Engineer: The target is 6,7-dimethyl-8-ribityllumazine synthase from Fructobacillus.

Target sequence: MLSQSEKPVAIIVSDFNTAITEPLVTGAITQLQQQGLTEDEMVVVHVPGALEIPAVAQKLVDSERFSGLICLGAVIQGETDHYQVVVNQTVSQIANLARVSPIPVVNGVLTTNTFDQAVQRSGGKAGNKGFEVAGSLLLMRSLYEQLAML

Starting minibinder: MSERERRAAESVREQRELFRRLLERLARGEVFAVIENVSGRILAVFLPDGELREMRSPADVEAFLAS

Here is the predicted structure of the unmutated complex.
Amino acid sequence: MLSQSEKPVAIIVSDFNTAITEPLVTGAITQLQQQGLTEDEMVVVHVPGALEIPAVAQKLVDSERFSGLICLGAVIQGETDHYQVVVNQTVSQIANLARVSPIPVVNGVLTTNTFDQAVQRSGGKAGNKGFEVAGSLLLMRSLYEQLAML
Amino acid sequence: MSERERRAAESVREQRELFRRLLERLARGEVFAVIENVSGRILAVFLPDGELREMRSPADVEAFLAS
Repeated sequence: MLSQSEKPVAIIVSDFNTAITEPLVTGAITQLQQQGLTEDEMVVVHVPGALEIPAVAQKLVDSERFSGLICLGAVIQGETDHYQVVVNQTVSQIANLARVSPIPVVNGVLTTNTFDQAVQRSGGKAGNKGFEVAGSLLLMRSLYEQLAML
Repeated sequence: MSERERRAAESVREQRELFRRLLERLARGEVFAVIENVSGRILAVFLPDGELREMRSPADVEAFLAS
């Protein structure tokens, strides 16, 4: 069994809005590589939509094979109340898992009112959320390791 | 292009096609998740019942898609 610092990071991505989520994944990979992770230290896990992220994330935590999870997706407000249900369930379940998980779990799921807002946060004028949360993951991983030594 | 480079390019195209077919299954709800490494190699799928099916080679993926 690998140590926490030697186990790969998993990027869990919803394939619903791929025009948004592909750049998010690219941003996350770029950050991890800049911080020294090799190709063998990263995997990408594709799920159909944002609602499937928490269940897969839980299974990955339970497997004990990963050192951290990055959740990526894009939920863009449409016509109906369904948007709020998807957002609330996704955010709440990821946060609940992150709170009790022995490895860090970071939420990079975009929830925006418009498609353009999501574009701007996935490599546009407002930066790349995937890049940002991957940096947060590595900081949290270091923190968890330090806390375990106390 | 060298023979080694030609074989590598053919392998990448084959893996992309298998990946595309798996994503079609993912979109239809016939698989729950598809796991790949950064270079695009398919490592595993989650079935809807929660079973993880490891893919040790492209042949494993082809057998899964044929079933």

Analyst: All structures and binding effects here are computed, not measured.

Engineer: Binder E36, on the first strand, makes a backbone hydrogen bond with target V44, packs against it and target H46, and hydrogen-bonds to that histidine. Is E36R positive, negative or null for affinity?

Analyst: Positive, the prediction says, so this mutant becomes the parent sequence. Arginine keeps the same contacts, which leaves the gain unexplained.

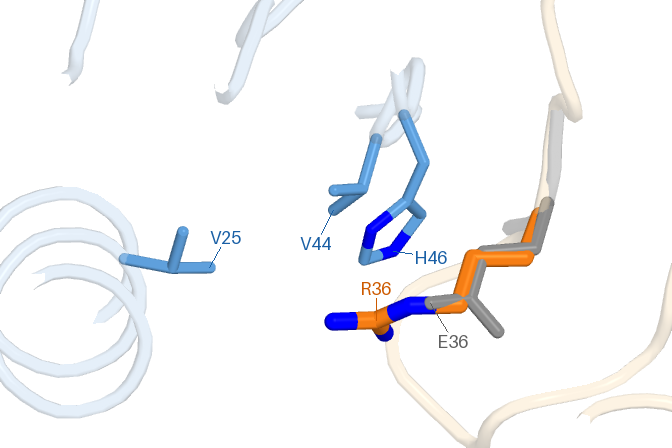
E36R beside target V25, V44 and H46, with the old side chain gray, the new one orange and target residues blue. In every panel, a dashed line is a polar contact in that particular model; the text counts only contacts that most of the models share.

Engineer: On that strand, A33 touches target V56, and I35 touches target V43 and V45. Would A33K with I35V make a poorer binder?

Analyst: Yes, a much poorer one is predicted, with no reliable pose. Lysine may crowd a hydrophobic spot, or valine may lose packing.

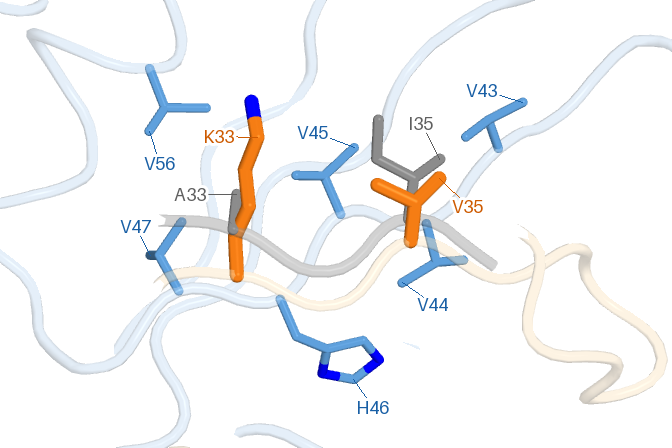
A33K and I35V near target V43, V45 and V56.

Engineer: Helix residue L26 packs against target H46, V47 and P48, while V34 pairs its backbone with target H46. Does L26E with V34L help or hurt?

Analyst: It hurts in the model. L34 keeps the pairing and adds packing on the histidine. E26 retains target P48 but sits close to target D15, so charge repulsion is a plausible cause.

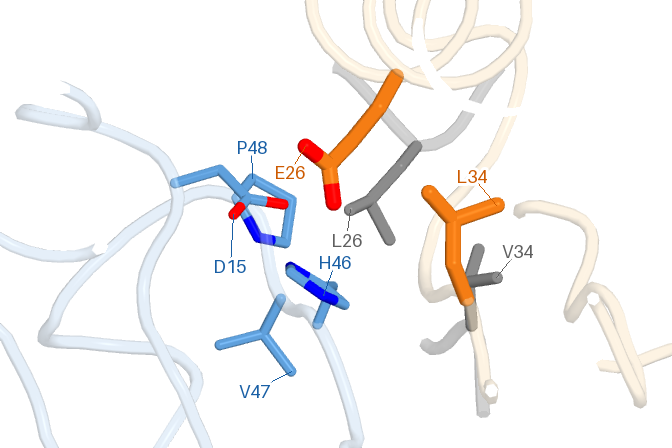
L26E and V34L near target D15, H46 and P48.

Engineer: F19, on the first helix, rests on target H46, which R36 also holds. How does F19Q with R36F change affinity?

Analyst: It is predicted to lower it sharply. Q19 makes no lasting contact, and F36 loses the hydrogen bond to the histidine and the packing on target V44. Either mutation could be responsible.

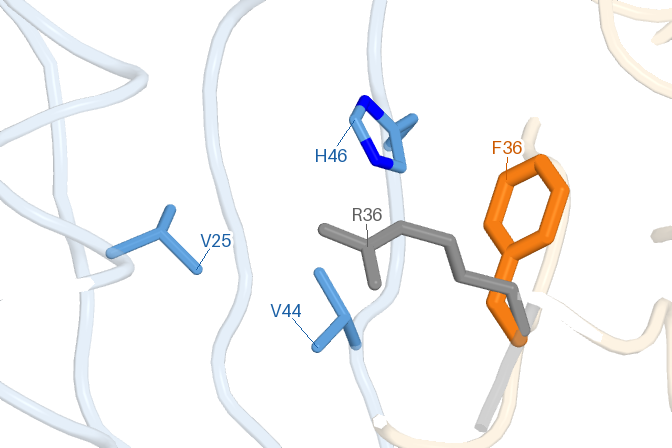
R36F beside target V44 and H46.

Engineer: L26 covers target H46 through P48, and third-strand L52 grazes target R65. Is binding lower or higher after L26P with L52K?

Analyst: Much lower, by prediction. Neither new residue stays against the target. Proline may disrupt the helix, and lysine may be repelled by the arginine.

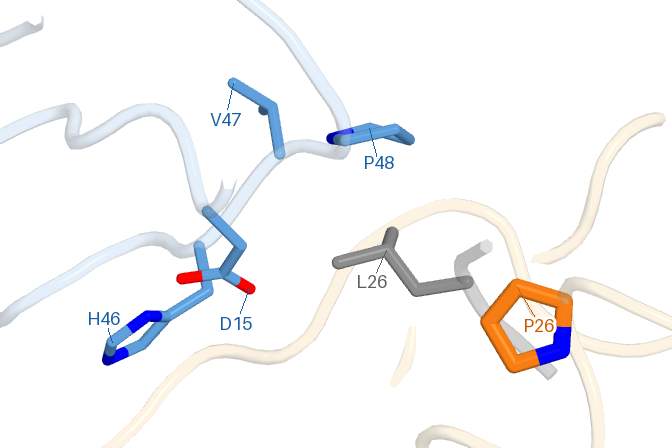
L26P near target H46, V47 and P48.

Engineer: R36 engages target V44 and H46, while second-strand A44 has no regular contact. What does R36Y with A44S do to the bound state?

Analyst: The modelled complex is greatly destabilised, with no trustworthy pose. Tyrosine may fit poorly in arginine's place, though serine could also weaken the binder's fold.

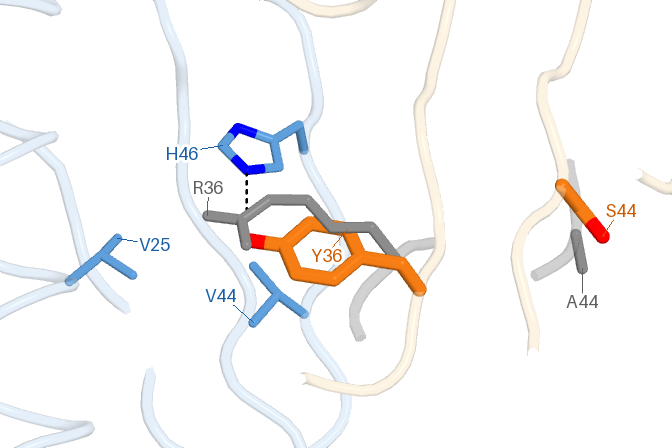
R36Y and A44S with target V44 and H46.

Engineer: Again R36, against target V44 and H46, now with L43, which brushes target V43 from the second strand. How do you rate R36L with L43Y?

Analyst: Strongly negative for predicted affinity. Y43 packs on target V43, and L36 still holds target V44 but loses the histidine entirely. That loss may outweigh the added packing.

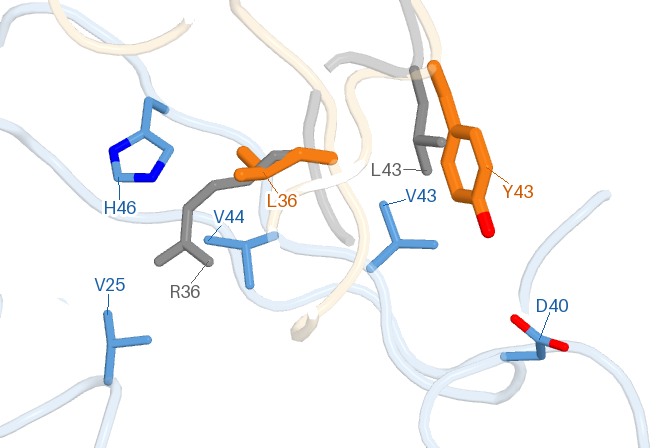
R36L and L43Y near target V43, V44 and H46.

Engineer: Loop residue V38 sits against target I29, E39 and M42; binder P48 has no stable contact. Would V38I with P48L weaken binding?

Analyst: No, it is predicted to be about as good as before. I38 keeps all three neighbours, L48 stays clear, and binder S39 gains a hydrogen bond to target E39. The patch seems to tolerate a larger hydrophobic residue.

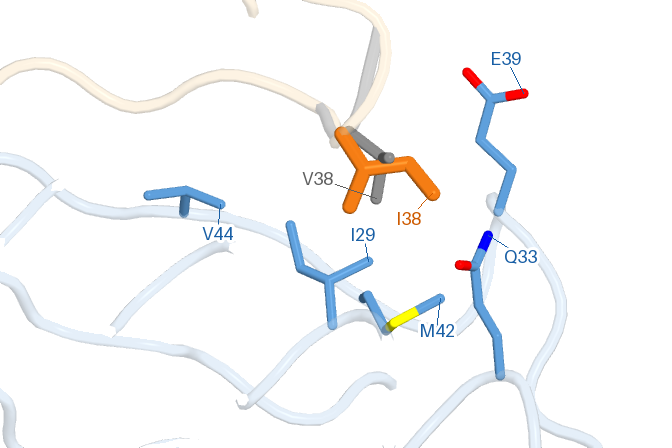
V38I among target I29, E39 and M42.

Engineer: At that same patch of target I29, E39 and M42, does V38N help or hurt?

Analyst: It hurts badly in the prediction. Asparagine loses target M42, although binder N37 and S39 gain hydrogen bonds to target E39. Those bonds, probably exposed to water, seem a poor substitute for hydrophobic packing.

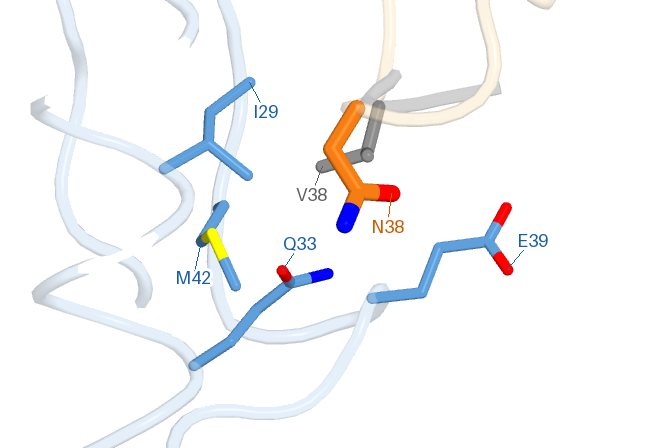
V38N near target I29, E39 and M42.

Engineer: F19 packs against target H46. What does F19Y do to affinity?

Analyst: It lowers the computed affinity, even though tyrosine keeps the packing and adds a hydrogen bond to the histidine. The contacts don't explain this, but stripping water from the hydroxyl may cost more than the bond returns.

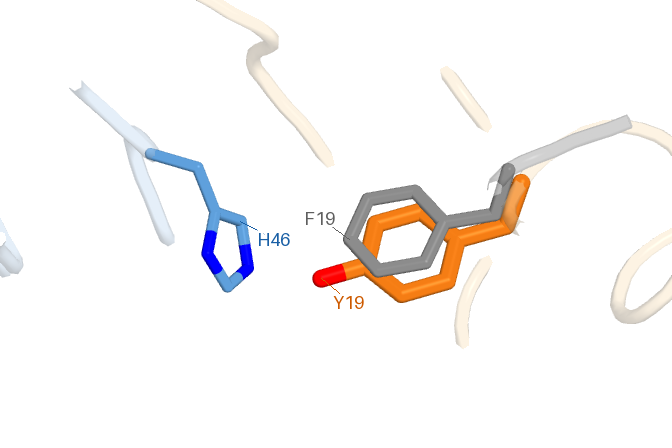
F19Y beside target H46.

Engineer: Helix residue L23 also touches target H46, and I35 lies on target V43 and V45. Is binding lower or higher with L23Y and I35M?

Analyst: Neither; predicted binding is essentially the same. Y23 moves to target D15, while M35 keeps both valines, suggesting that another hydrophobic chain can serve there.

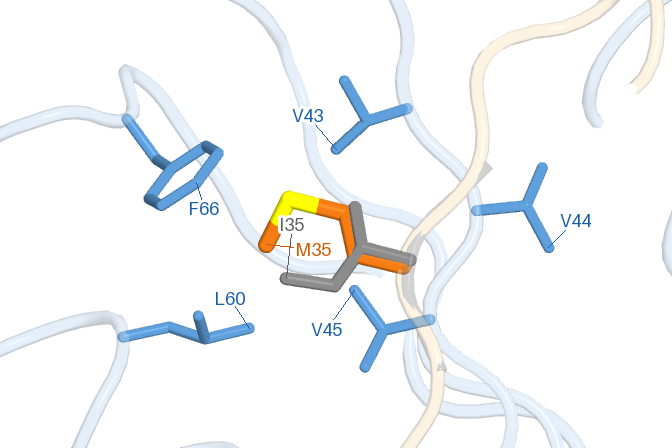
I35M beside target V43 and V45.

Engineer: F19 and R36 both contact target H46, the arginine with a hydrogen bond. How does F19M with R36K affect the bound state?

Analyst: The model has it destabilised. Both replacements keep their packing, but lysine lacks that hydrogen bond. Positive charge alone may not suffice, though losing the phenyl ring could matter too.

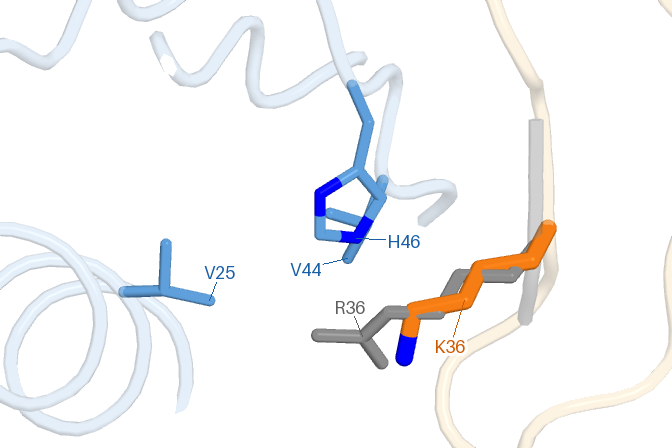
R36K beside target V44 and H46.

Engineer: L26 packs on target H46, V47 and P48, and L52 skims target R65. Is L26T with L52E positive, negative or null?

Analyst: Null, as computed. T26 only grazes target P48, while E52 forms a salt bridge with target R65. A loss and a gain may cancel, or neither may matter much.

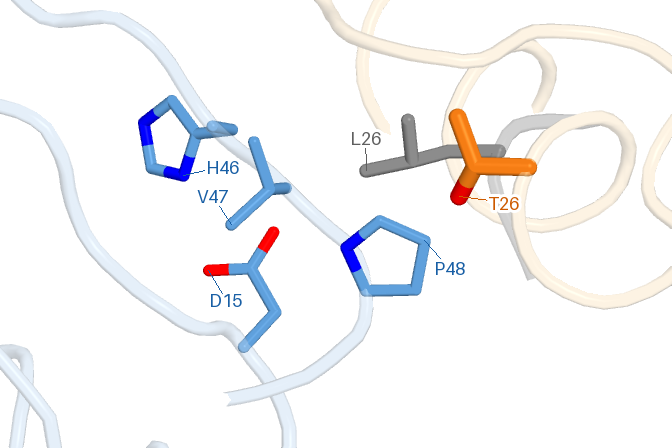
L26T near target H46, V47 and P48.

Engineer: Suppose R36, with its hold on target V44 and H46, is the only residue changed. Does R36F make a poorer binder?

Analyst: Yes, far poorer by prediction, and no dependable pose emerges. This mutation is damaging by itself, perhaps because a rigid, nonpolar ring cannot replace a flexible hydrogen-bond donor.

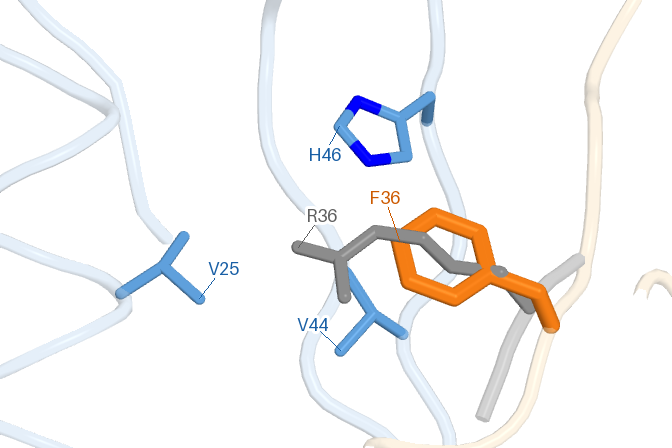
R36F with target V25, V44 and H46.

Engineer: L52 just reaches target R65, and A59, on the second helix, makes no consistent contact. Does L52W with A59D help or hurt?

Analyst: Neither, in the model. W52 packs on target L60, D59 stays off the target, and binder S39 hydrogen-bonds to target E39. The extra contacts seem to add little.

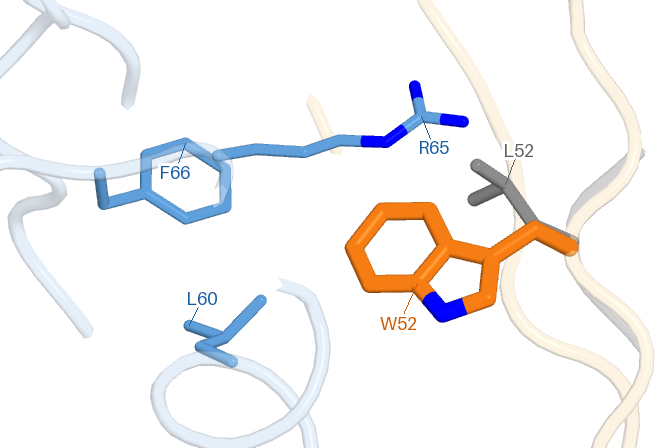
L52W near target L60 and R65.

Engineer: V38 touches target I29, E39 and M42, while loop residue I42 has no settled contact. How does V38L with I42V change affinity?

Analyst: It raises predicted affinity, and this becomes the parent sequence. L38 has the same neighbours, V42 stays clear, and binder F46 packs on target K59. Leucine may fill the patch better, but its effect can't be separated from valine's.

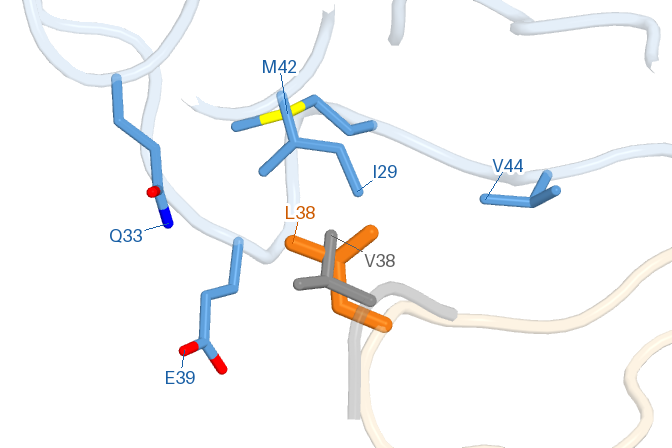
V38L among target I29, E39 and M42.

Engineer: Second-strand F46 packs on target K59 and L60, and third-strand E54 forms a salt bridge with target R65. Is binding lower or higher after F46I with E54D?

Analyst: Higher, by prediction, so both mutations join the parent sequence. I46 only brushes target V56, K59 and L60, D54 keeps the bridge, and binder L43 now packs on target V43. Smaller side chains may let the sheet settle closer, though neither mutation is isolated.

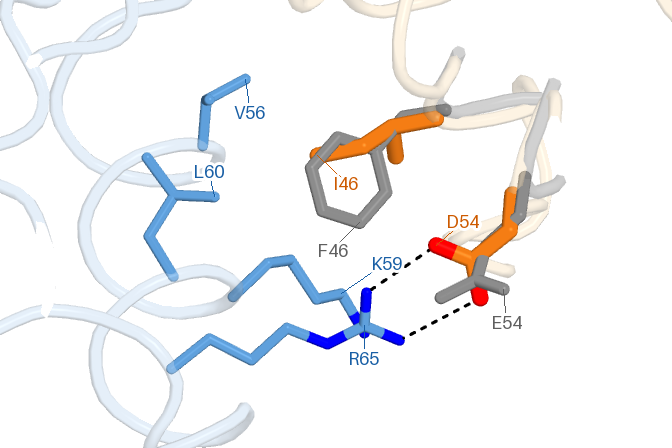
F46I and E54D near target V56, K59, L60 and R65.

Engineer: A33 rests against target V56. What is the impact of A33E on the bound state?

Analyst: It is severely destabilised in the model, with no credible pose. As with the lysine mutant, a long, charged chain probably suits this close hydrophobic contact poorly.

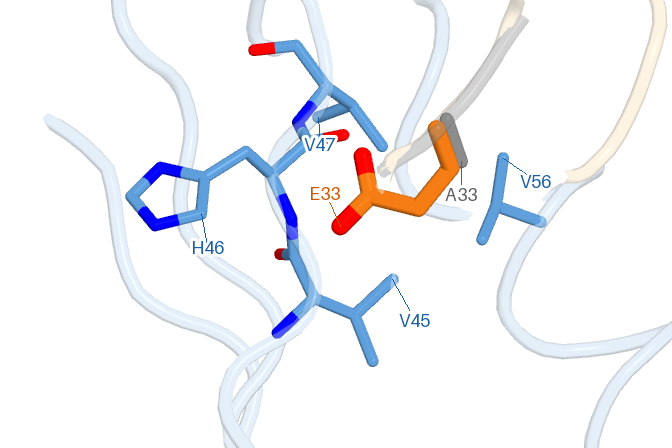
A33E, overlaid on the parent's pose, near target V45, V47 and V56.

Engineer: L52 lightly touches target S63 and R65. How do you rate L52F?

Analyst: Null for predicted affinity, so the parent sequence stands. Phenylalanine packs on target L60, S63 and R65, but as with tryptophan, more contact here brings no evident gain.

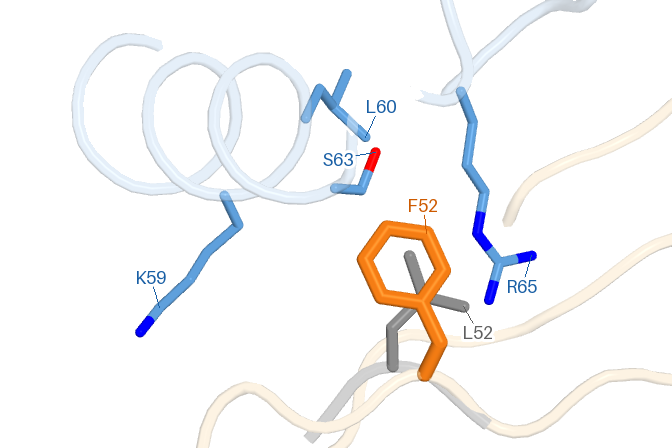
L52F beside target L60, S63 and R65.

Engineer: Which design is best overall?

Analyst: The one carrying E36R, V38L, I42V, F46I and E54D. Its modelled interface is confident, and it is predicted to bind far better than the start.

Final sequence: MSERERRAAESVREQRELFRRLLERLARGEVFAVIRNLSGRVLAVILPDGELRDMRSPADVEAFLAS

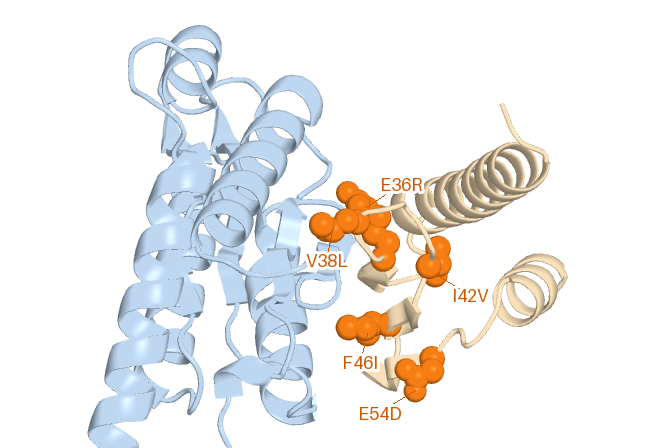
The final complex, target pale blue and binder pale orange, with side chains that differ from the start as orange spheres.

Engineer: What does this target want from a binder?

Analyst: The predictions favor a strand that pairs with target V44 and H46 through the backbones of binder residues 36 and 34. They favor arginine at 36, hydrogen-bonding to that histidine, with F19, L23 and L26 packed around it.

Hydrophobic side chains suit the rest of the strand and its loop: F32 and a small A33 against target V56, isoleucine or methionine at 35 over target V43 and V45, and an aliphatic residue such as leucine at 38 by target I29 and M42. The best design also packs L43 on target V43 and pairs an acid at 54 with target R65, while position 52 tolerates variety.

The predictions argue against charge at binder position 33, asparagine at 38, an aromatic ring at 36 and tyrosine at 19. Less certainly, since they come with other mutations, glutamate and proline at 26 are also best avoided.